# Side-chain replacements in a minibinder for an Arabidopsis S-protein homolog

The target is an S-protein homolog from Arabidopsis.

Target sequence: MIEKFIIYFALFAFLIQRTDSILTFRRFNIEISNQLGGNNKLMVQCRSGQESTRVVFLAFSDVFKAPLRIGFKTLIWCTLWKGPDFKHHVSFDAFVGKESFIHDVCGSMKPNICFWQVQDDGVWARNNPTGALKLMYKWNK

Starting binder sequence: NDEPIGPLPPIPIAAPYHEPSPWADELNRRKEEFLAENDPARLFPTRGTYVRYMDDLIAEVAAEAAQ

A model of the two together, with the target as the first chain:
Amino acid sequence: MIEKFIIYFALFAFLIQRTDSILTFRRFNIEISNQLGGNNKLMVQCRSGQESTRVVFLAFSDVFKAPLRIGFKTLIWCTLWKGPDFKHHVSFDAFVGKESFIHDVCGSMKPNICFWQVQDDGVWARNNPTGALKLMYKWNK
Amino acid sequence: NDEPIGPLPPIPIAAPYHEPSPWADELNRRKEEFLAENDPARLFPTRGTYVRYMDDLIAEVAAEAAQ
Repeated sequence: MIEKFIIYFALFAFLIQRTDSILTFRRFNIEISNQLGGNNKLMVQCRSGQESTRVVFLAFSDVFKAPLRIGFKTLIWCTLWKGPDFKHHVSFDAFVGKESFIHDVCGSMKPNICFWQVQDDGVWARNNPTGALKLMYKWNK
Repeated sequence: NDEPIGPLPPIPIAAPYHEPSPWADELNRRKEEFLAENDPARLFPTRGTYVRYMDDLIAEVAAEAAQ
């Protein structure tokens, strides 16, 4: 009885503290599209804190899709390795749960997607309202 | 990317789409086996240390896959 009351009170106090943020608990999606030339494959891994996805292989035109729910200090960073030999990689912030990131990088809250297109010269972000791509990161190795 | 991996809460990431690949499966098996026995927060204080580990693992598995 008392344990449930304390839990409900803590949850209520937590929600009141968070009600001034329109991003909290919103669903969002990271999408990473392989558009490398020569039908080269892309390896993708994303991390949040100490959690990571499995490394996945994307054939040409495949899209890595990672649904998420925005929480306190949401930060997801991803590393990509480009084929055919996977000697070149890039690591970057694929999603940050801040309005500035969503507007500056993804372009908008709707669609609730931060879309990245991977090309031979690097990683491009799509501006949702315009569909325009902007080169954000170049391959390091 | 020598930025520290900060103390962020875990965020569930649903299983993403992937193309089936036996050597990607082997890569993931080795990574998961290693991380089951080793605390990544202690081993990889920065993004660069983790990426270097992954680079080395990818190179090893790719060389064994032969083509």

All structures and binding outcomes here are computed predictions, not laboratory measurements.

## The N-terminal loop and binder position 55

The first mutant combines p.Leu8Tyr and p.His18Gly in the binder's N-terminal loop and is predicted to bind better, so it becomes the working design. Leu8 lies against target Lys73 and Leu75, whereas Tyr8 keeps only Lys73. Position 18 merely grazes the target with either residue, and the backbone of binder Ala41 loses a hydrogen bond to target Gln50. These contacts do not explain the gain, and neither replacement can be credited alone.

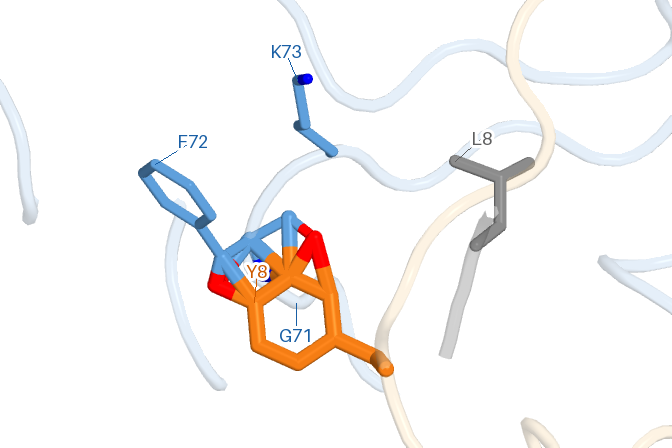
The p.Leu8Tyr replacement near target Gly71, Phe72 and Lys73, with the old side chain overlaid in gray, the new one in orange and target residues in blue. Each close-up shows one of several predicted models, with close polar atoms joined by dashes; the text follows the consensus of the predictions, so the two can differ.

Pairing p.Tyr17Ser in the loop with p.Asp55Leu in helix 2 gives a poorer predicted binder, which is set aside. Position 17 has little contact before or after. Asp55, however, hydrogen-bonds to target Trp81 and His89, while leucine can only rest against His89. Losing those polar interactions is a plausible cost, though the loop replacement may contribute.

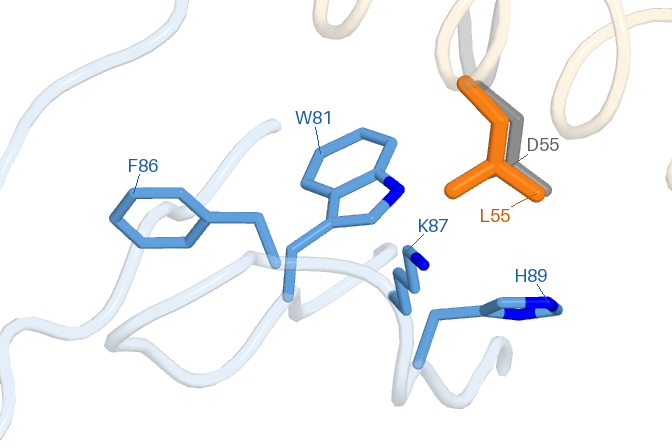
The p.Asp55Leu replacement beside target Trp81, Phe86, Lys87 and His89.

On its own, p.Asp55Ser outperforms the working design in silico and is carried forward. The serine hydroxyl keeps the hydrogen bond to target Trp81 but not the one to His89, suggesting that a small, neutral partner for Trp81 suits this site. Binder Lys31 loses its bond to target Ser52 both here and in the leucine mutant, so that loss does not account for their opposite outcomes.

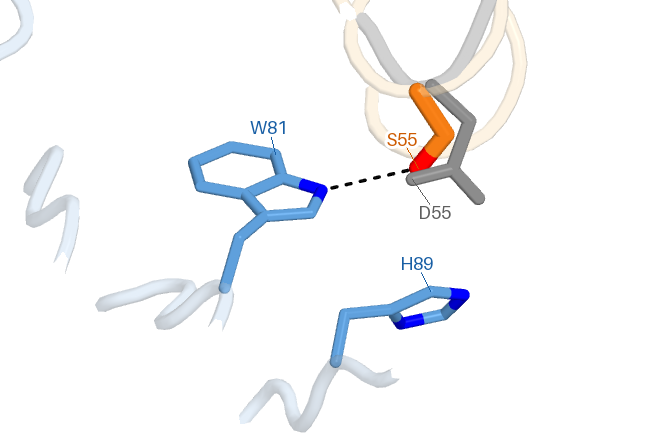
The p.Asp55Ser replacement with target Trp81 and His89.

Back in the loop, p.Pro10Leu leaves predicted binding about the same, and proline stays. Pro10 sits against target Arg69, while leucine only brushes Ser48 and Glu51. Neither that contact nor proline's rigid backbone appears essential.

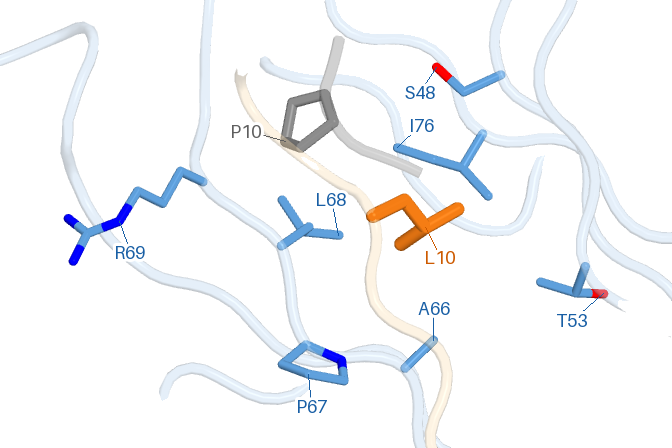
The p.Pro10Leu replacement amid target residues including Ser48, Pro67 and Arg69.

The combined predicted effect of p.Ile5Tyr and p.Pro12Glu is neutral, and neither is kept. Ile5 touches target Gly49 and Pro12 touches target Ala66. Afterwards, Tyr5 has no stable partner and Glu12 just reaches target Pro67, so the original contacts may contribute little.

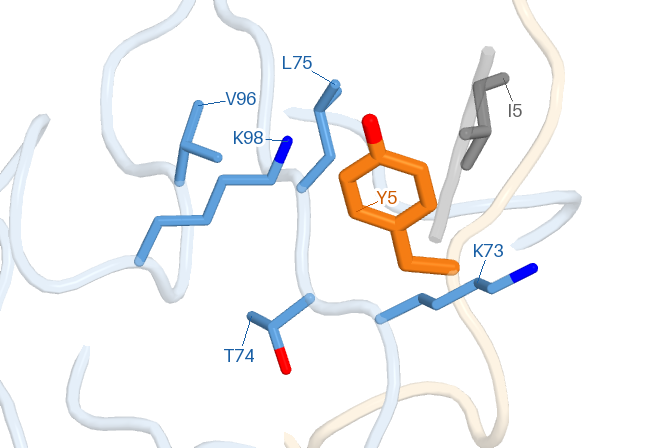
An overlay of p.Ile5Tyr near target Lys73, Thr74 and Leu75.

## The loop between the helices

The single replacement p.Ala41Tyr is expected to hurt binding and is not adopted. Alanine scarcely meets target Gln50, whereas tyrosine leans on it, and binder Tyr50 gains a hydrogen bond to target Arg47. The added contacts leave the decline unexplained, although a bulky ring might be awkward for this connecting loop to accommodate.

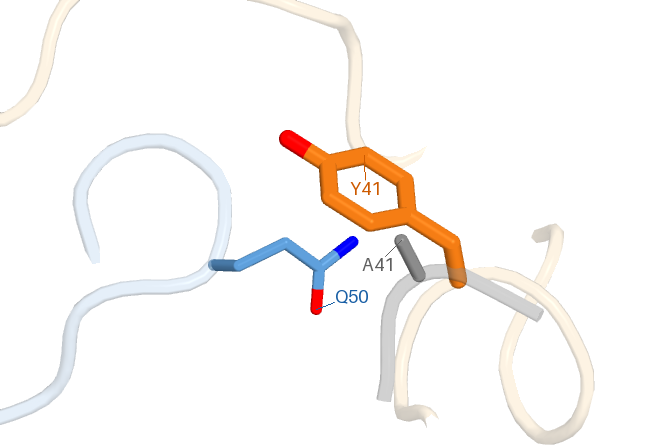
The p.Ala41Tyr replacement next to target Gln50.

## Helix 1 and the loop leading into it

A mutant carrying p.Gly6Glu and p.Ile13Phe in the loop, plus p.Leu27Val in helix 1, is a better predicted binder. All three enter the working design. Gly6 only skims target Gly49, and none of Glu6, Ile13 or Phe13 holds a steady contact at this stage. Val27 preserves leucine's hydrophobic contact with target Val55 using a shorter side chain. The source of the gain is not evident from the contacts.

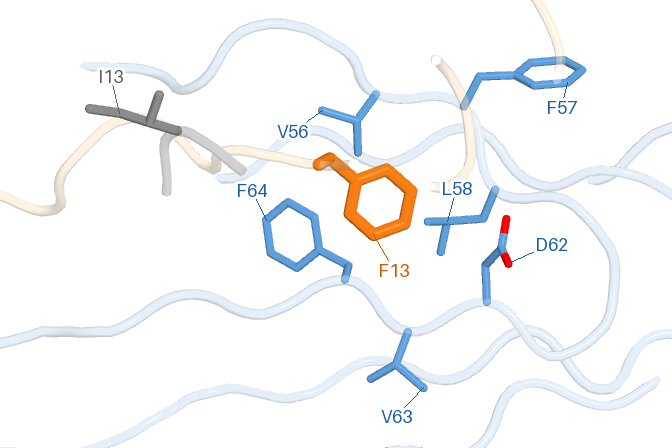
An overlay of p.Ile13Phe with target residues including Val56, Phe57, Leu58 and Phe64.

With p.Asp2Glu near the N-terminus and p.Trp23Val in helix 1, the predicted effect is positive, and both are retained. Position 2 has no lasting contact in either form. Trp23 spans target Met43 and Phe86, while the smaller valine reaches only Met43. The binder also shifts on the target, bringing its Glu6 against target Leu75 and its Ala14 against target Pro67. Removing the large ring may let the binder settle differently, but the paired replacements leave that uncertain.

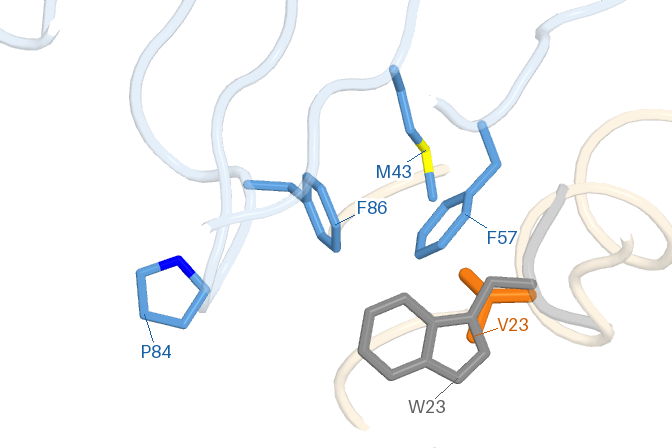
The p.Trp23Val replacement among target Met43, Phe57, Pro84 and Phe86.

## Binder loops around target residues 46 to 53

The p.Ala41Asn mutant performs about as well as the working design in silico, so alanine remains. Asparagine makes fuller contact with target Gln50. Elsewhere, binder Ile5 and Ile11 gain contacts while Glu6 and Ala14 lose theirs. Both asparagine and tyrosine thus engage Gln50 without any predicted benefit.

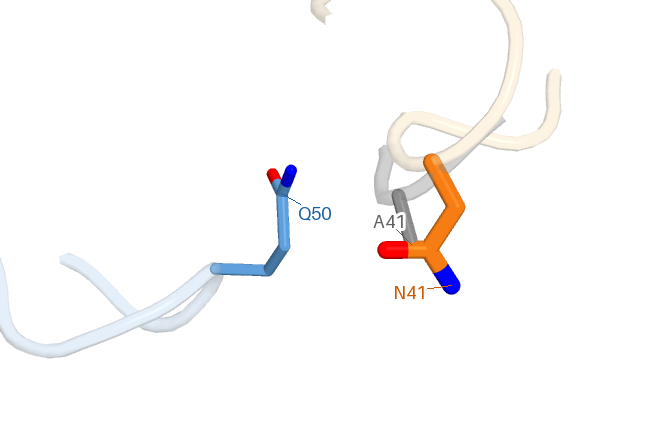
The p.Ala41Asn replacement next to target Gln50.

Together, p.Ile11Arg and p.Phe13Leu make no appreciable difference to predicted binding and are not kept. In the working design's current pose, Phe13 nestles among target Cys46, Arg47, Ser48, Ser52, Thr53 and Ile76. Leucine retains all but the serines, so a smaller hydrophobic group seems adequate. Ile11 rests on target Thr74, whereas Arg11 makes only glancing contact with target Ser48 and Arg69.

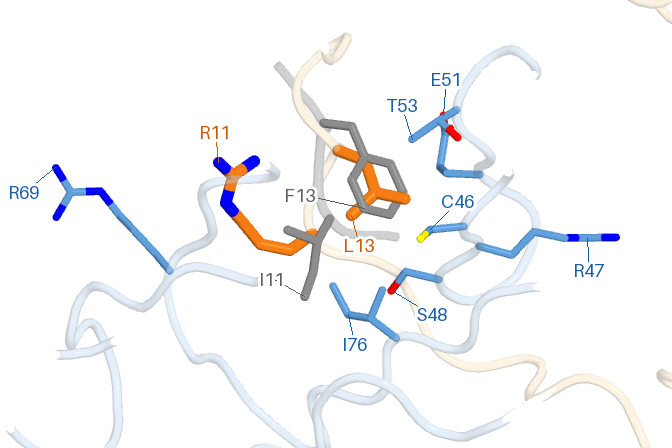
The p.Phe13Leu and p.Ile11Arg replacements near target Cys46, Arg47, Ser48, Arg69 and Ile76.

## Helix 2 on the target's strands

Three replacements in helix 2, p.Arg47Lys, p.Tyr50Gln and p.Ile58Leu, yield a mutant predicted to bind far worse, and it is dropped. In the working design, binder Arg47 lies on target Trp77 and forms a salt bridge with Asp93. Binder Tyr50 hydrogen-bonds to target Gln45, and binder Ile58 fits against target Met43, Trp81 and Phe86.

The mutant cannot be placed reliably on the target, so its contacts are unknown. Each replacement preserves something (charge, hydrogen bonding or hydrophobicity), which suggests that exact shape matters at one or more of these sites.

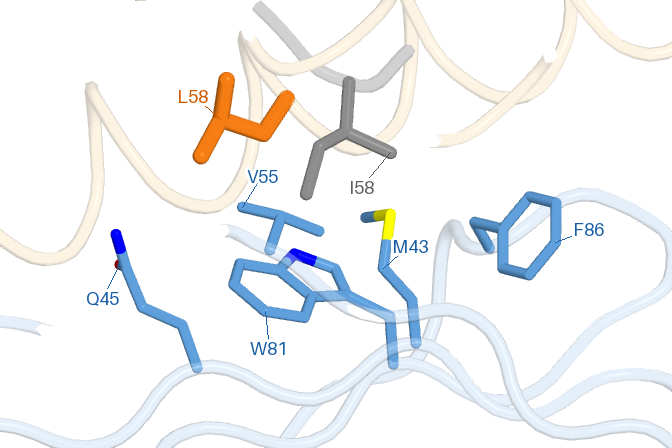
The p.Ile58Leu replacement with target residues including Met43, Trp81 and Phe86.

Combining p.Glu32Asp in helix 1 with p.Ser55His in helix 2 underperforms in silico, leaving the working design unchanged. Asp32 maintains glutamate's salt bridge to target Arg54. His55 presses against target Lys87 and His89 but lacks serine's hydrogen bond to Trp81. Both mutants that give up this bond at position 55 fare worse, which points to its value, although each carries a second replacement.

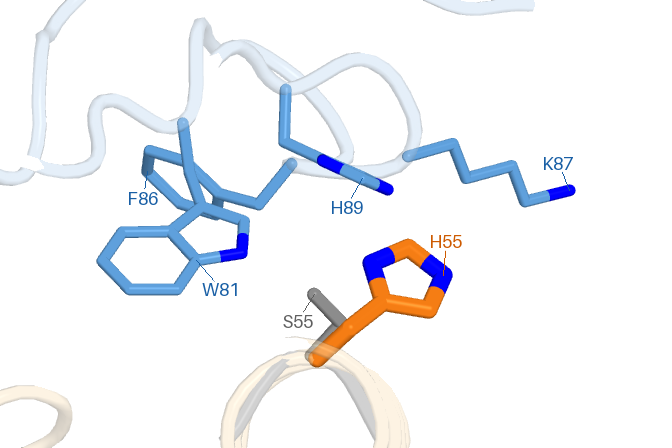
The p.Ser55His replacement beside target Trp81, Phe86, Lys87 and His89.

The loop replacement p.Pro10Ser, joined by p.Arg47Tyr in helix 2, is expected to hurt binding greatly, and the pair is discarded. Ser10 keeps proline's present contact with target Glu51 and adds a hydrogen bond to the backbone of Gln50. Tyr47 still lies on target Trp77 and bonds to Thr79, but a neutral ring cannot form the salt bridge to Asp93. Binder Ile5, Glu6 and Tyr8 also lose contacts. Since position 10 tolerates leucine, the missing charge at 47 is the likelier cause, though it is not tested alone.

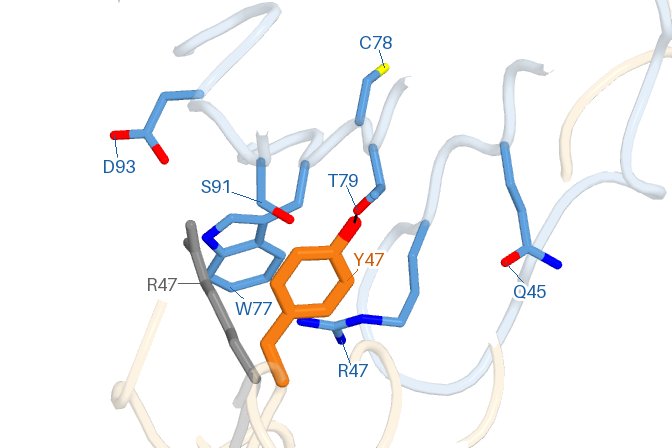
The binder's p.Arg47Tyr replacement near target Arg47, Trp77, Thr79 and Asp93.

## Around target Arg54 and Phe57, and the Met43 patch

Predicted binding holds roughly level with p.Pro10Tyr and p.Phe13Gln, and neither loop replacement is adopted. Tyr10 loosens the contact with target Glu51, and Gln13 leaves phenylalanine's niche to hover by target Arg54. As the binder repositions, its Ile11 meets target Thr53 and its Pro12 meets target Pro67, while its Ile5 and Tyr8 shed contacts. The loop appears able to trade one set of interactions for another.

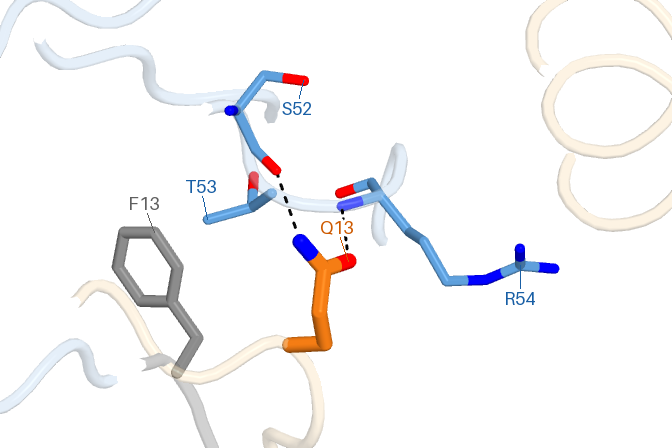
An overlay of p.Phe13Gln with target Ser52, Thr53 and Arg54.

Introducing p.Glu19Trp in the loop alongside p.Asp25Phe and p.Glu32His in helix 1 has a strongly negative predicted effect, so none is kept. Glu19 shares a backbone hydrogen bond with target Phe57 and lies against Phe57 and Ala59, despite the like charge of target Asp62 nearby. Asp25 sits at the fringe of target Arg54, with which Glu32 forms a salt bridge.

No trustworthy arrangement emerges for the mutant complex. Exchanging three acids for rings may remove attraction to Arg54 or disturb the backbone pairing, but the effects cannot be separated.

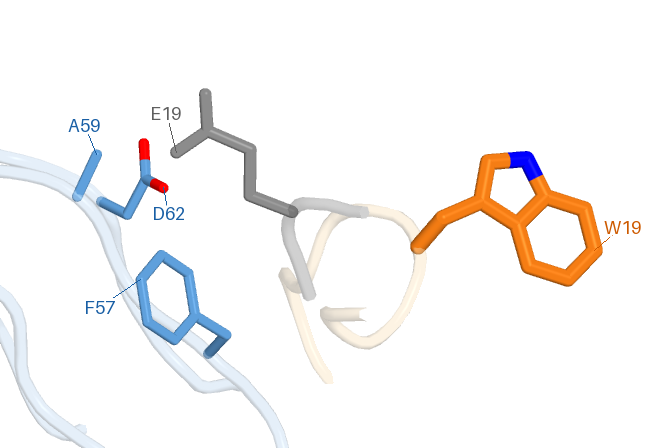
The p.Glu19Trp replacement laid onto the working design's pose, with target Phe57, Ala59 and Asp62.

A mutant with p.Pro16Glu in the loop and p.Ile58Val in helix 2 is a comparable predicted binder, and the working design stands. Glu16 exchanges proline's contacts with target Thr53 and Phe64 for a salt bridge to Arg54. Val58, branched like isoleucine, still covers target Met43, Trp81 and Phe86, though binder Val51 loses touch with target Thr79. The replacements may each be neutral or may offset one another.

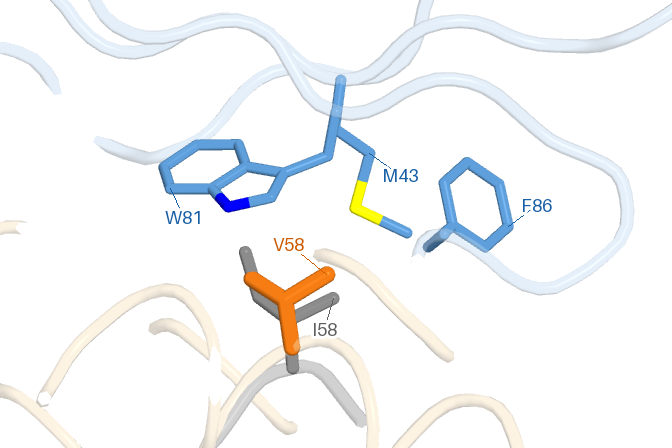
The p.Ile58Val replacement against target Met43, Trp81 and Phe86.

## The whole interface

The best design of the series carries p.Asp2Glu, p.Gly6Glu, p.Leu8Tyr, p.Ile13Phe, p.His18Gly, p.Trp23Val, p.Leu27Val and p.Asp55Ser. It is predicted to bind far better than the starting design.

Final binder sequence: NEEPIEPYPPIPFAAPYGEPSPVADEVNRRKEEFLAENDPARLFPTRGTYVRYMSDLIAEVAAEAAQ

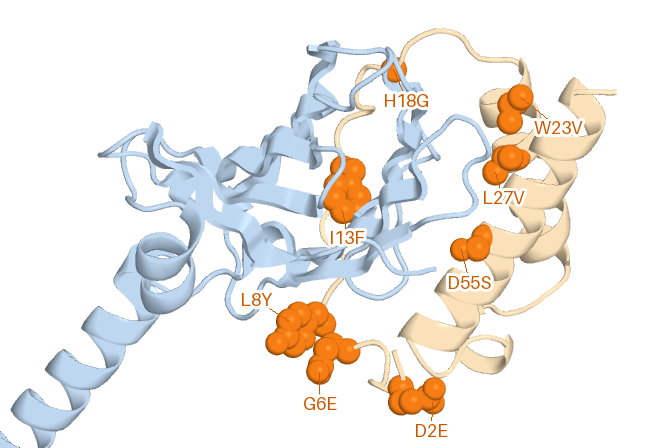
The final complex, with the target in pale blue, the binder in pale orange and side chains that differ from the start as orange spheres.

The predictions favor a binder whose helix 2 closely matches the target's strands. That means arginine at 47 for target Trp77 and Asp93, tyrosine at 50 for target Gln45, and isoleucine or valine at 58 for target Met43, Trp81 and Phe86. Position 55 does best with a small hydrogen-bonding partner for target Trp81, and serine there is the only gain traced to a single replacement. The other preferences are inferred from combined changes.

Around helix 1, the favored designs have compact hydrophobic residues at 23 and 27 facing target Met43 and Val55, an acid at 32 facing target Arg54, and Glu19 paired with the backbone of target Phe57. Binder loop positions 10 to 13 accept varied side chains.

The predictions argue against leucine or histidine at 55, tyrosine at 41, giving up arginine at 47, and swapping the acids at 19, 25 and 32 for rings all at once. They favor preserving well-matched polar and hydrophobic pairings over simply adding contact.